# Reading an antibody interface, swap by swap

The target is a pyridoxamine 5'-phosphate oxidase N-terminal domain-containing protein from Micrococcales: MTAQPEIPAEYADLLEIPVASLSTVGPSGYPQVSAVWFLAEDGRIKTSIHESRQKFKNAVRTGKATWLFVDPANPYRTLEIRGDVSVEEDFPALDFMRRQFAKYGTSPEEFQGEKDEGRKVLVVTPVRVRTWG

The starting binder is an antibody Fv with a heavy and a light chain: VH: QVQLQESGPGLVKPSETLSLTCTVSGGSMNIKTALWTWIRQSPGKGLEWIGHIDGGGITDYNPSLKSRLTISIDTSKTQFSLKLSSVTAADTAIYYCVRALWPVSVIIWGQGTMVTVSS VL: DIQMTQSPSSLSASVGDRVTITCQASQDVDDDLNWYQQKPGKAPKLLIYDAAILQTGVPSRFSGSGSGTDFTFTISSLQPEDIATYFCQHDYATPWAFGGGTKVEIK

The two are predicted to dock like this:
């Protein structure tokens, strides 16, 4: 099974940066882009997100999202991942949220937002990978 | 648990420099996306964002205060500070230090400390 | 800079009443709009973030709605402990800005 494109090893460090851009398409057809916490696992890009957020609704409705990773030290070095969206459950254990928040030196206990059954994992499986720099 | 506590003189004379320190306990200042923030609250202007500094020393200041403002961080002492020069009565306020994690809603407020600018 | 215009500046209502507070941003702030409660002598307490998402531990009678420039905060059934001043705040860009506040009292 080799349908998923490979992320070049020399760009794997960009999956460790703290913040990346997530692009989704809103109901009006305009793209929406925002800075997002994330964690790369198992060749996929994941983020803990509450189902009430517009970017979650956009991604689930279209089934598609794009991540852009820009090297903080070199703005000409970038990694773009276009992919298919799926949703994983994380409530009540919040195991994924705990793993993601550990990257940022914090935990679900310090998070002031909702940690109910609407706390999901938005998963993007790469379909197209593009690099510069 | 992370806690923030403001300290400094409660009374400052006009034209002098207001100087406050926020001491952070129960955690480190090495969090990659933390913004160490000052906010004040006064009867005249309500709640006002003053500015912030990240762990690497990058600052962002309210344009209304920028010419008089310095925010500094000392990660070895787990502290960050505010200096506001040439104060007037309009700078009388409760000053809060705040930790905000960008871009997620993880925010911790200090207790606040009253600073009065008076002769 | 983005300004927040909050209304009303004060209101008085009976226990059990529905209370509505509005905020208008001077430009589109997406859903980057937060609501705070402040009681005398205390720091502001975040109740709602990203326009509509309730903080952990905040009672379900509190809610928020809106996006873009127009936002609404609602207390569905006012309780005595809800006496406080409420503020909206955007964090869409710096400088952050707060609304002027709404003082809520019981008749």
């Amino acid at each position: 099974m080799t349908a998923q494109p490979e992320i070049p090893a020399e760009y794997a460090d960009l999956l460790e940066i703290p913040v990346a851009s997530l692009s989704t398409v809103g109901p009006s057809g305009y793209p929406q882009v925002s800075a997002v916490w994330f964690l790369a696992e198992d060749g996929r890009i994941k983020t803990s997100i509450h189902e009430s957020r517009q970017k979650f609704k956009n991604a689930v409705r279209t089934g598609k999202a794009t991540w852009l990773f820009v090297d903080p030290a070199n703005p000409y070095r970038t990694l773009e991942i276009r992919g298919d969206v799926s949703v994983e459950e994380d409530f009540p254990a919040l195991d994924f949220m705990r793993r993601q928040f550990a990257k940022y030196g914090t935990s679900p206990e310090e998070f002031q937002g909702e940690k109910d059954e609407g706390r999901k994992v938005l998963v993007v499986t790469p379909v197209r990978v593009r690099t510069w720099g | 648990q992370v806690q923030l506590q403001e300290s400094g003189p409660g009374l400052v004379k006009p034209s002098e420099t207001l100087s406050l320190t926020c001491t952070v306990s129960g955690g480190s200042m090495n969090i990659k996306t933390a913004l160490w923030t000052w906010i004040r609250q006064s009867p005249g202007k309500g709640l006002e964002w003053i500015g912030h500094i990240d762990g690497g020393g990058i600052t962002d200041y309210n344009p209304s205060l920028k010419s008089r403002l310095t925010i500094s961080i000392d990660t070895s002492k787990t502290q960050f500070s505010l200096k506001l020069s040439s104060v007037t009565a309009a700078d009388t306020a409760i000053y809060y230090c705040v930790r905000a994690l960008w871009p997620v809603s993880v925010i911790i407020w200090g207790q606040g400390t009253m600073v009065t600018v008076s002769s | 800079d983005i300004q927040m215009t909050q209304s009303p500046s004060s209101l008085s209502a009976s226990v059990g009443d529905r209370v509505t507070i509005t905020c208008q941003a001077s430009q589109d702030v997406d859903d980057d709009l937060n609501w705070y409660q402040q009681k005398p002598g205390k720091a502001p307490k975040l109740l709602i973030y990203d326009a509509a998402i309730l903080q952990t531990g905040v009672p379900s009678r509190f809610s928020g709605s809106g996006s873009g420039t127009d936002f609404t905060f609602t207390i569905s059934s006012l309780q005595p402990e809800d006496i406080a001043t409420y503020f909206c705040q955007h964090d869409y860009a710096t400088p952050w800005a707060f609304g002027g506040g709404t003082k809520v009292e019981i008749k």

In the starting complex, heavy CDR-H3 lies across target Val19, Ala35, Trp37 and Phe111, while heavy CDR-H1 meets target Pro18 and Tyr104. The light chain offers aspartates to target Arg53 and follows the target loop from Gln112 to Glu114.

All structures and binding outcomes here are computed, not measured. Residues are numbered sequentially along each chain, without an antibody numbering scheme. Each mutant is built on and compared with the best design so far, called the template.

## Heavy CDR-H3 and its surroundings

What do heavy Val104Tyr, heavy Val106Met and light Asp50Tyr do to the binder's affinity?

Result: They lower the predicted affinity, and the starting design remains the template. There, heavy Val104 rests against target Trp37 and Phe111, heavy Val106 meets target Glu110 and Phe111, and light Asp50 forms a salt bridge with target Arg53. The mutant cannot be placed reliably on the target. Crowding by larger side chains and loss of the negative charge are both plausible causes.

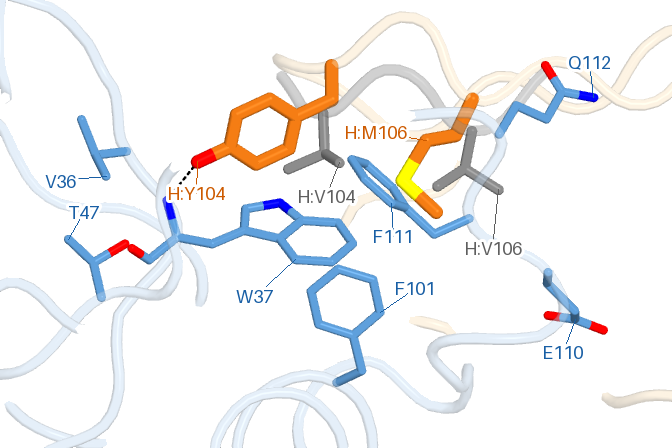
Heavy Val106Met and Val104Tyr near target Trp37, Phe101, Glu110 and Phe111, with old side chains in gray, new ones in orange and target residues in blue. Dashes in these pictures mark polar contacts in a single prediction; only those that persist from model to model count as bonds in the text.

With heavy Lys32Arg, heavy Leu101Ile and light Ile53Val, does the binder still hold onto the target as well as before?

Result: No, it is predicted to hold on far less well. In the template, heavy Lys32 touches target Pro18, heavy Leu101 lies against target Trp37 and Thr106, and light Ile53 meets target Arg53 and Glu114. Each swap preserves chemical class, yet no dependable complex emerges. Shape may matter here: isoleucine, for example, branches closer to the backbone than leucine.

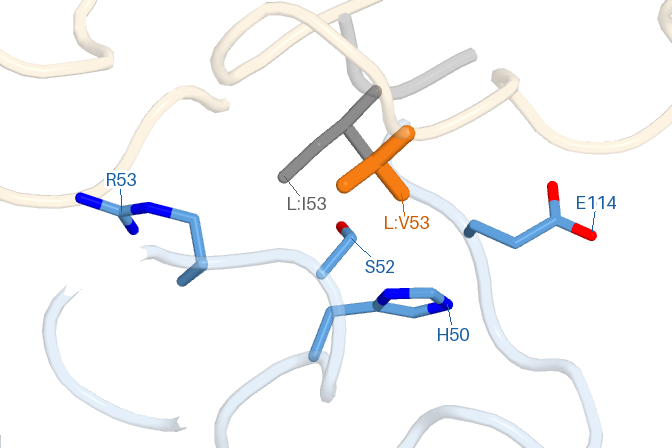
Light Ile53Val beside target His50, Ser52, Arg53 and Glu114.

Do heavy Lys32Pro, Leu101Ile and Pro103Phe compromise recognition of the target?

Result: Yes, predicted recognition suffers greatly. Besides changing heavy positions 32 and 101 again, this mutant replaces the proline nestled against target Ala35 and Trp37. Its binding geometry is uncertain, but adding one proline and removing another could reshape both loops. Heavy Leu101Ile is shared with the previous mutant, which makes it a suspect without isolating its effect.

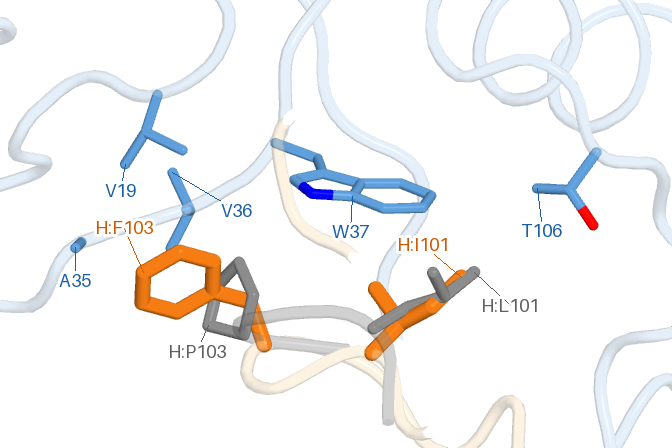
Heavy Pro103Phe and Leu101Ile near target Val19, Ala35, Trp37 and Thr106.

Up, down, or flat: where does binding go after heavy Ile31Val and Trp102His?

Result: Far down, by prediction. Heavy Ile31 only grazes target Tyr104 and Gly105, whereas heavy Trp102 covers target Val19 and Ala35 and makes a backbone hydrogen bond to target Trp37. The mutant yields no trustworthy structure, but a smaller, more polar histidine seems a poor match for that nonpolar patch.

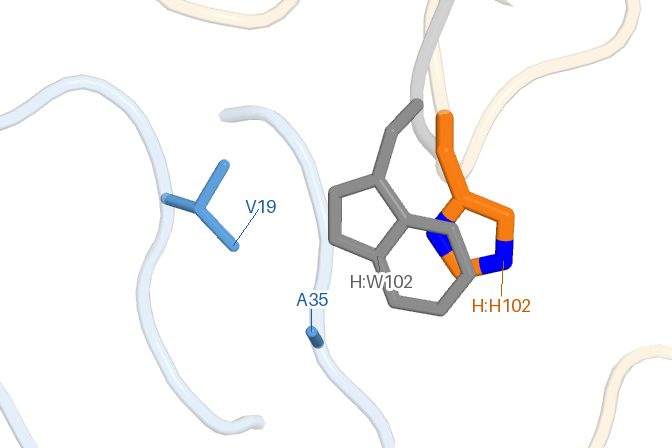
Heavy Trp102His beside target Val19 and Ala35.

What's the binding verdict on heavy Ser105Arg with heavy Ile107Asp?

Result: Unfavorable, with weaker predicted binding. Heavy Ser105 sits at the edge of target Phe111, Gln112 and Gly113, and heavy Ile107 hydrogen-bonds through its backbone to target Gln112. The new contacts cannot be modelled with confidence. A bulky arginine, or new charge at either position, may disturb the approach to this target loop.

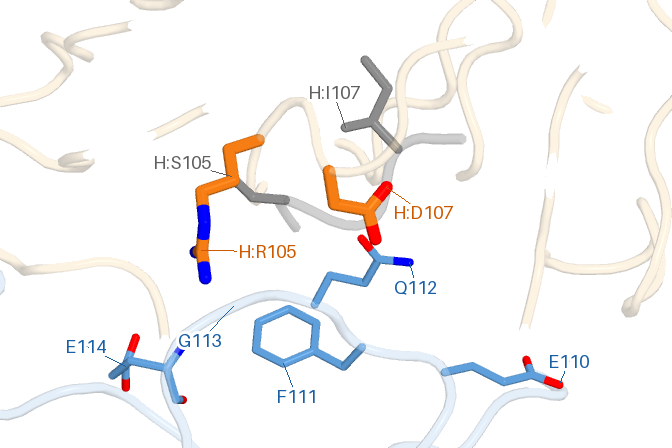
Heavy Ser105Arg and Ile107Asp along the target loop from Glu110 to Glu114.

What do heavy Trp102Ile and light Leu54Asn do to affinity?

Result: They lower the computed affinity sharply, so the template is still the starting design. Light Leu54 only brushes target Gly113 and Glu114, which points suspicion toward the ring lost from target Val19 and Ala35. With no reliable mutant complex this remains an inference, but hydrophobicity alone may be insufficient at heavy position 102.

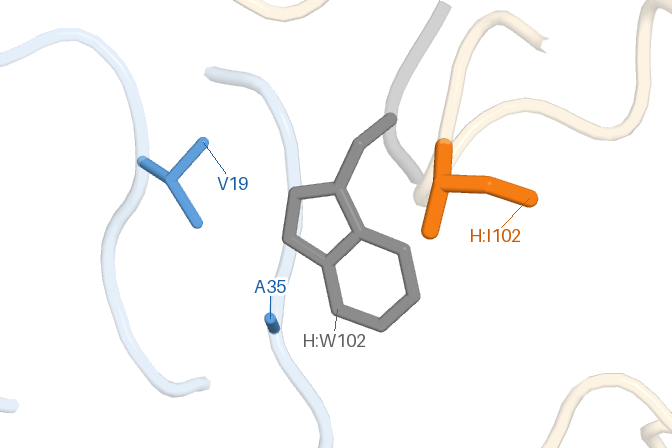
Heavy Trp102Ile beside target Val19 and Ala35.

## The light framework and the tip of heavy CDR-H3

Does the light Tyr49Pro mutant still hold onto the target as well as before?

Result: Yes, and it is predicted to hold even better, becoming the template. This framework tyrosine lies against target Gly113 and hydrogen-bonds to the backbone of target Glu114, while proline merely skims target Gln112. Heavy Val104 also loses its contact with target Phe111. The gain belongs to this single swap, although the contacts do not explain it.

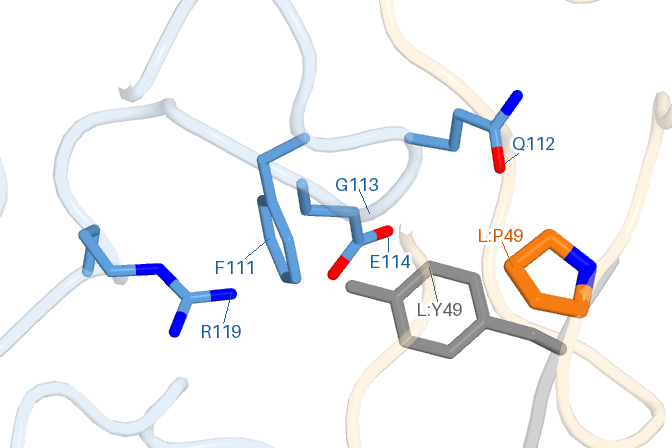
Light Tyr49Pro near target Gln112, Gly113, Glu114 and Arg119.

Does heavy Pro103Asn compromise recognition?

Result: Yes, modelled recognition is severely compromised, and the proline stays. In the current template it sits against target Val36 and Trp37; with asparagine, no convincing placement is found. Proline offers a compact nonpolar ring and restricts the backbone, so a flexible, polar replacement probably sacrifices both fit and loop shape.

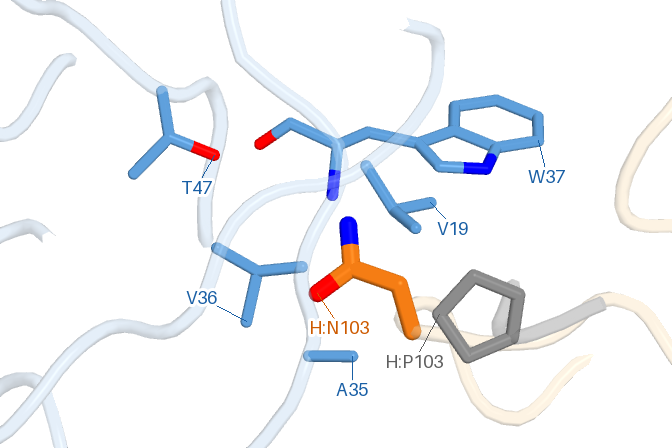
Heavy Pro103Asn near target Ala35, Val36 and Trp37.

## Heavy CDR-H1, light CDR-L2 and neighboring loops

Is binding up, down, or flat after heavy Ile31Val, Trp36Tyr and Val104Ile?

Result: Up, by prediction, and all three swaps enter the template. Heavy Ile104 keeps valine's contact with target Trp37 and also reaches target Phe101, suggesting that a little extra hydrocarbon suits this aromatic surface. Heavy position 31 goes from grazing target Tyr104 and Gly105 to resting on target Thr106, while heavy position 36 makes no lasting contact either way. Elsewhere, light Leu54 gains a backbone-to-backbone hydrogen bond with target Glu114.

No swap earns the credit alone. Still, heavy Ile31Val is tolerated here, which strengthens the case against its earlier partner, heavy Trp102His.

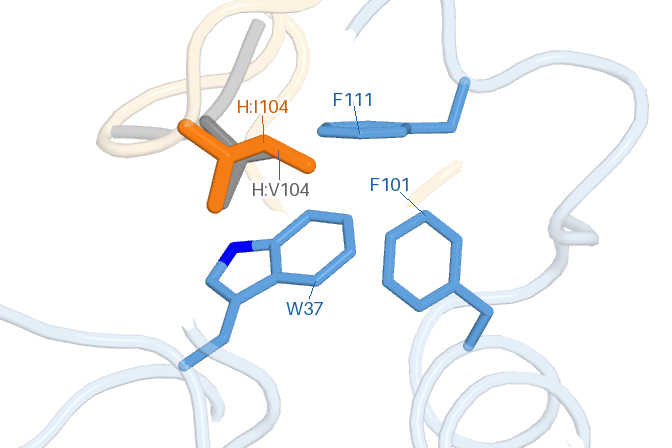
Heavy Val104Ile among target Trp37, Phe101 and Phe111.

What's the verdict on heavy Thr33Val together with light Ile53Leu and Leu54Arg?

Result: Unfavorable, as binding is expected to weaken, and the template stands. Heavy Val33 touches target Trp37 and Tyr104 but lacks threonine's hydrogen bond to that tryptophan. Light Leu53 keeps target His50 and Arg53 but loses target Glu114. Light Arg54 forms a salt bridge with that glutamate, replacing leucine's packing and backbone hydrogen bonding. The new charge pair apparently fails to repay the combined losses.

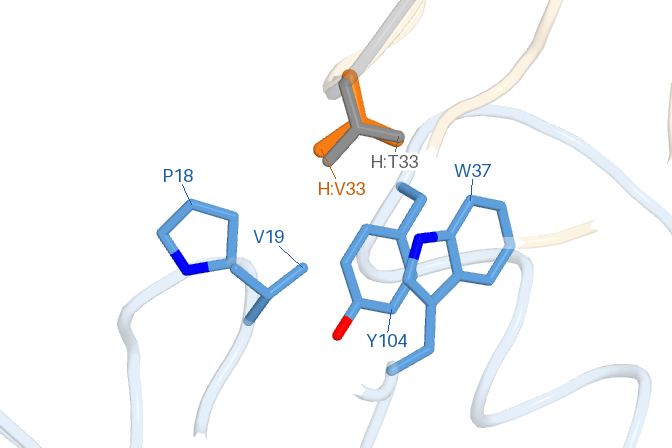
Heavy Thr33Val near target Pro18, Val19, Trp37 and Tyr104.

What do heavy Asn30Ile and Gly55Leu do to affinity?

Result: They raise the predicted affinity, and both carry forward. Heavy Ile30 just reaches target Tyr104, where asparagine has no steady contact, and heavy position 55 in CDR-H2 engages the target in neither form. Meanwhile, light Asp32 loses a salt bridge with target Arg53, and light Leu54 loses its backbone-to-backbone bond with target Glu114. These contacts do not account for the gain; an effect on loop conformation is one possibility.

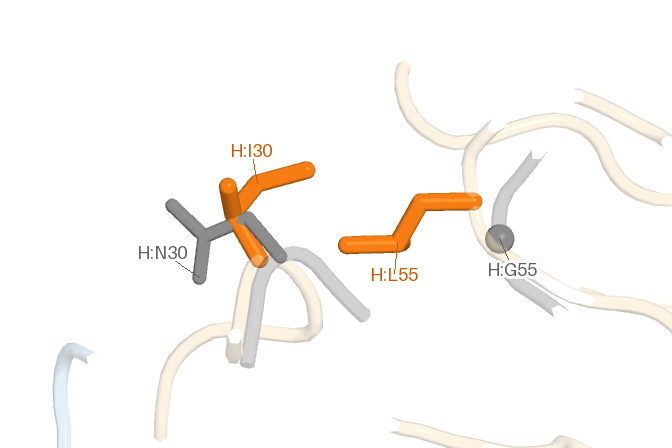
Heavy Asn30Ile and Gly55Leu, with no target residue close enough to be drawn.

Does the light Leu54Pro mutant hold on as well as the template?

Result: Yes, it is predicted to hold about as well, and the template keeps leucine. The remaining backbone hydrogen bond from light Leu54 to target Glu114 gives way to a glancing touch. That bond therefore seems to contribute little in this setting, or proline compensates in a way the contacts do not show.

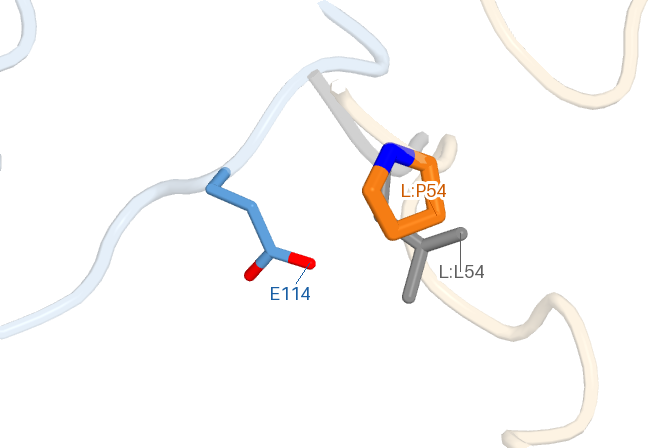
Light Leu54Pro beside target Glu114.

Do heavy Ile30Tyr, heavy Val31Ile and light Pro49Tyr compromise recognition?

Result: Yes, computed recognition declines, and none is kept. Heavy position 30 still brushes target Tyr104, and heavy position 31 still rests on target Thr106. Light Pro49 has no stable contact, whereas the restored tyrosine meets target Gly113 and hydrogen-bonds to target Arg119 and the backbone of target Glu114. The added contacts leave the decline unexplained. It agrees with the earlier preference for light Pro49, though the heavy swaps may contribute.

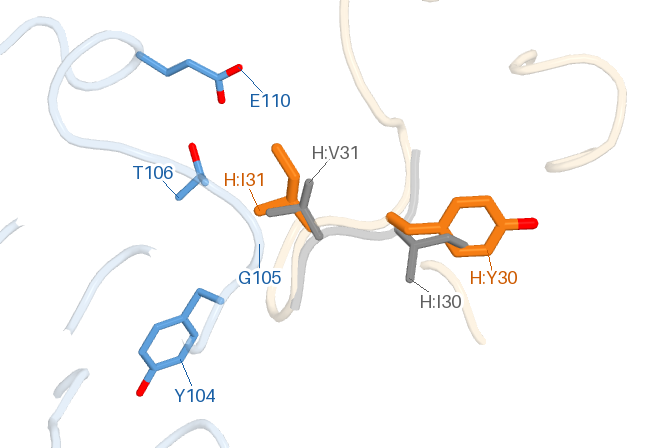
Heavy Val31Ile and Ile30Tyr near target Tyr104, Gly105, Thr106 and Glu110.

Up, down, or flat: how does binding move after heavy Thr33Met, heavy Trp102Phe and light Gln55Leu?

Result: Up, in the prediction, making this mutant the template. Heavy Met33 gives up threonine's contacts with target Trp37, keeps target Tyr104 and extends to target Pro18 and Val19, a nonpolar surface suited to its flexible side chain. Heavy Phe102 loses target Val19 but retains target Ala35 and the backbone bond to target Trp37. Methionine may thus cover what the smaller ring vacates.

Light Leu55 stays against target Gln112 without glutamine's hydrogen bonds to target Gln112 and Gly113. Elsewhere, light Asp31 gains packing against target Arg53 and a hydrogen bond to the backbone of target Gln54, and light Asp32 regains its salt bridge with target Arg53. The swaps arrive together, so their separate effects are unknown.

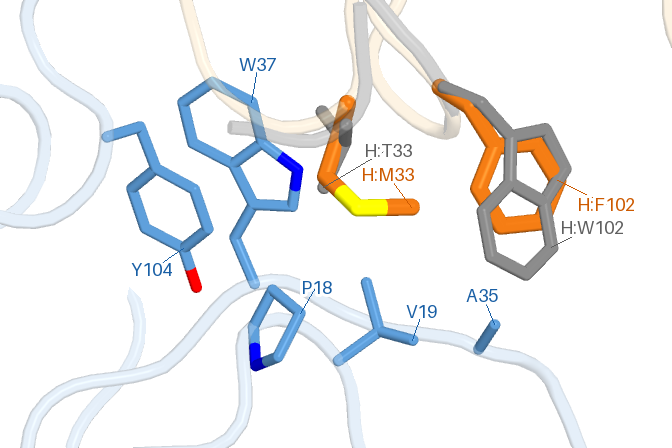
Heavy Thr33Met and Trp102Phe near target Pro18, Val19, Ala35, Trp37 and Tyr104.

## The whole interface

This last template is the best design overall, with a confidently modelled interface and far better predicted binding than the start. It carries heavy Asn30Ile, Ile31Val, Thr33Met, Trp36Tyr, Gly55Leu, Trp102Phe and Val104Ile, plus light Tyr49Pro and Gln55Leu.

Its sequence is: VH: QVQLQESGPGLVKPSETLSLTCTVSGGSMIVKMALYTWIRQSPGKGLEWIGHIDLGGITDYNPSLKSRLTISIDTSKTQFSLKLSSVTAADTAIYYCVRALFPISVIIWGQGTMVTVSS VL: DIQMTQSPSSLSASVGDRVTITCQASQDVDDDLNWYQQKPGKAPKLLIPDAAILLTGVPSRFSGSGSGTDFTFTISSLQPEDIATYFCQHDYATPWAFGGGTKVEIK

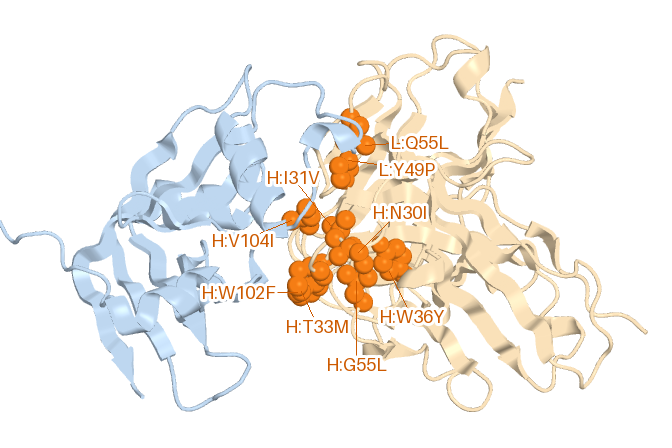
The whole final complex, with the target in pale blue, the binder in pale orange and side chains that differ from the start as orange spheres.

What does this target want from a binder? The predictions favor a closely fitted, nonpolar heavy CDR-H3 over target Ala35, Trp37, Phe101 and Phe111. Heavy Pro103 has the most direct support. Combined swaps suggest leucine at heavy 101, a hydrophobic aromatic ring at heavy 102, and modest aliphatic side chains such as heavy Ile104 and Val106. Alongside, the favored design places heavy Val31 on target Thr106, heavy Lys32 against target Lys103 and Tyr104, and heavy Met33 over target Pro18 and Val19.

On the light chain, the predictions favor Asp31, Asp32 and Asp50 around target Arg53, with light Ile53 against target His50 and Glu114. Light Leu54, Thr56 and Val58 follow the target loop from Gln112 to Lys115 through backbone hydrogen bonds. Proline is preferred to tyrosine at light 49 despite touching the target less.

The predictions argue against asparagine at heavy 103 and, less directly, against histidine or isoleucine at heavy 102, tyrosine at heavy 104, new charges at heavy 105 and 107, and removing the acid at light 50.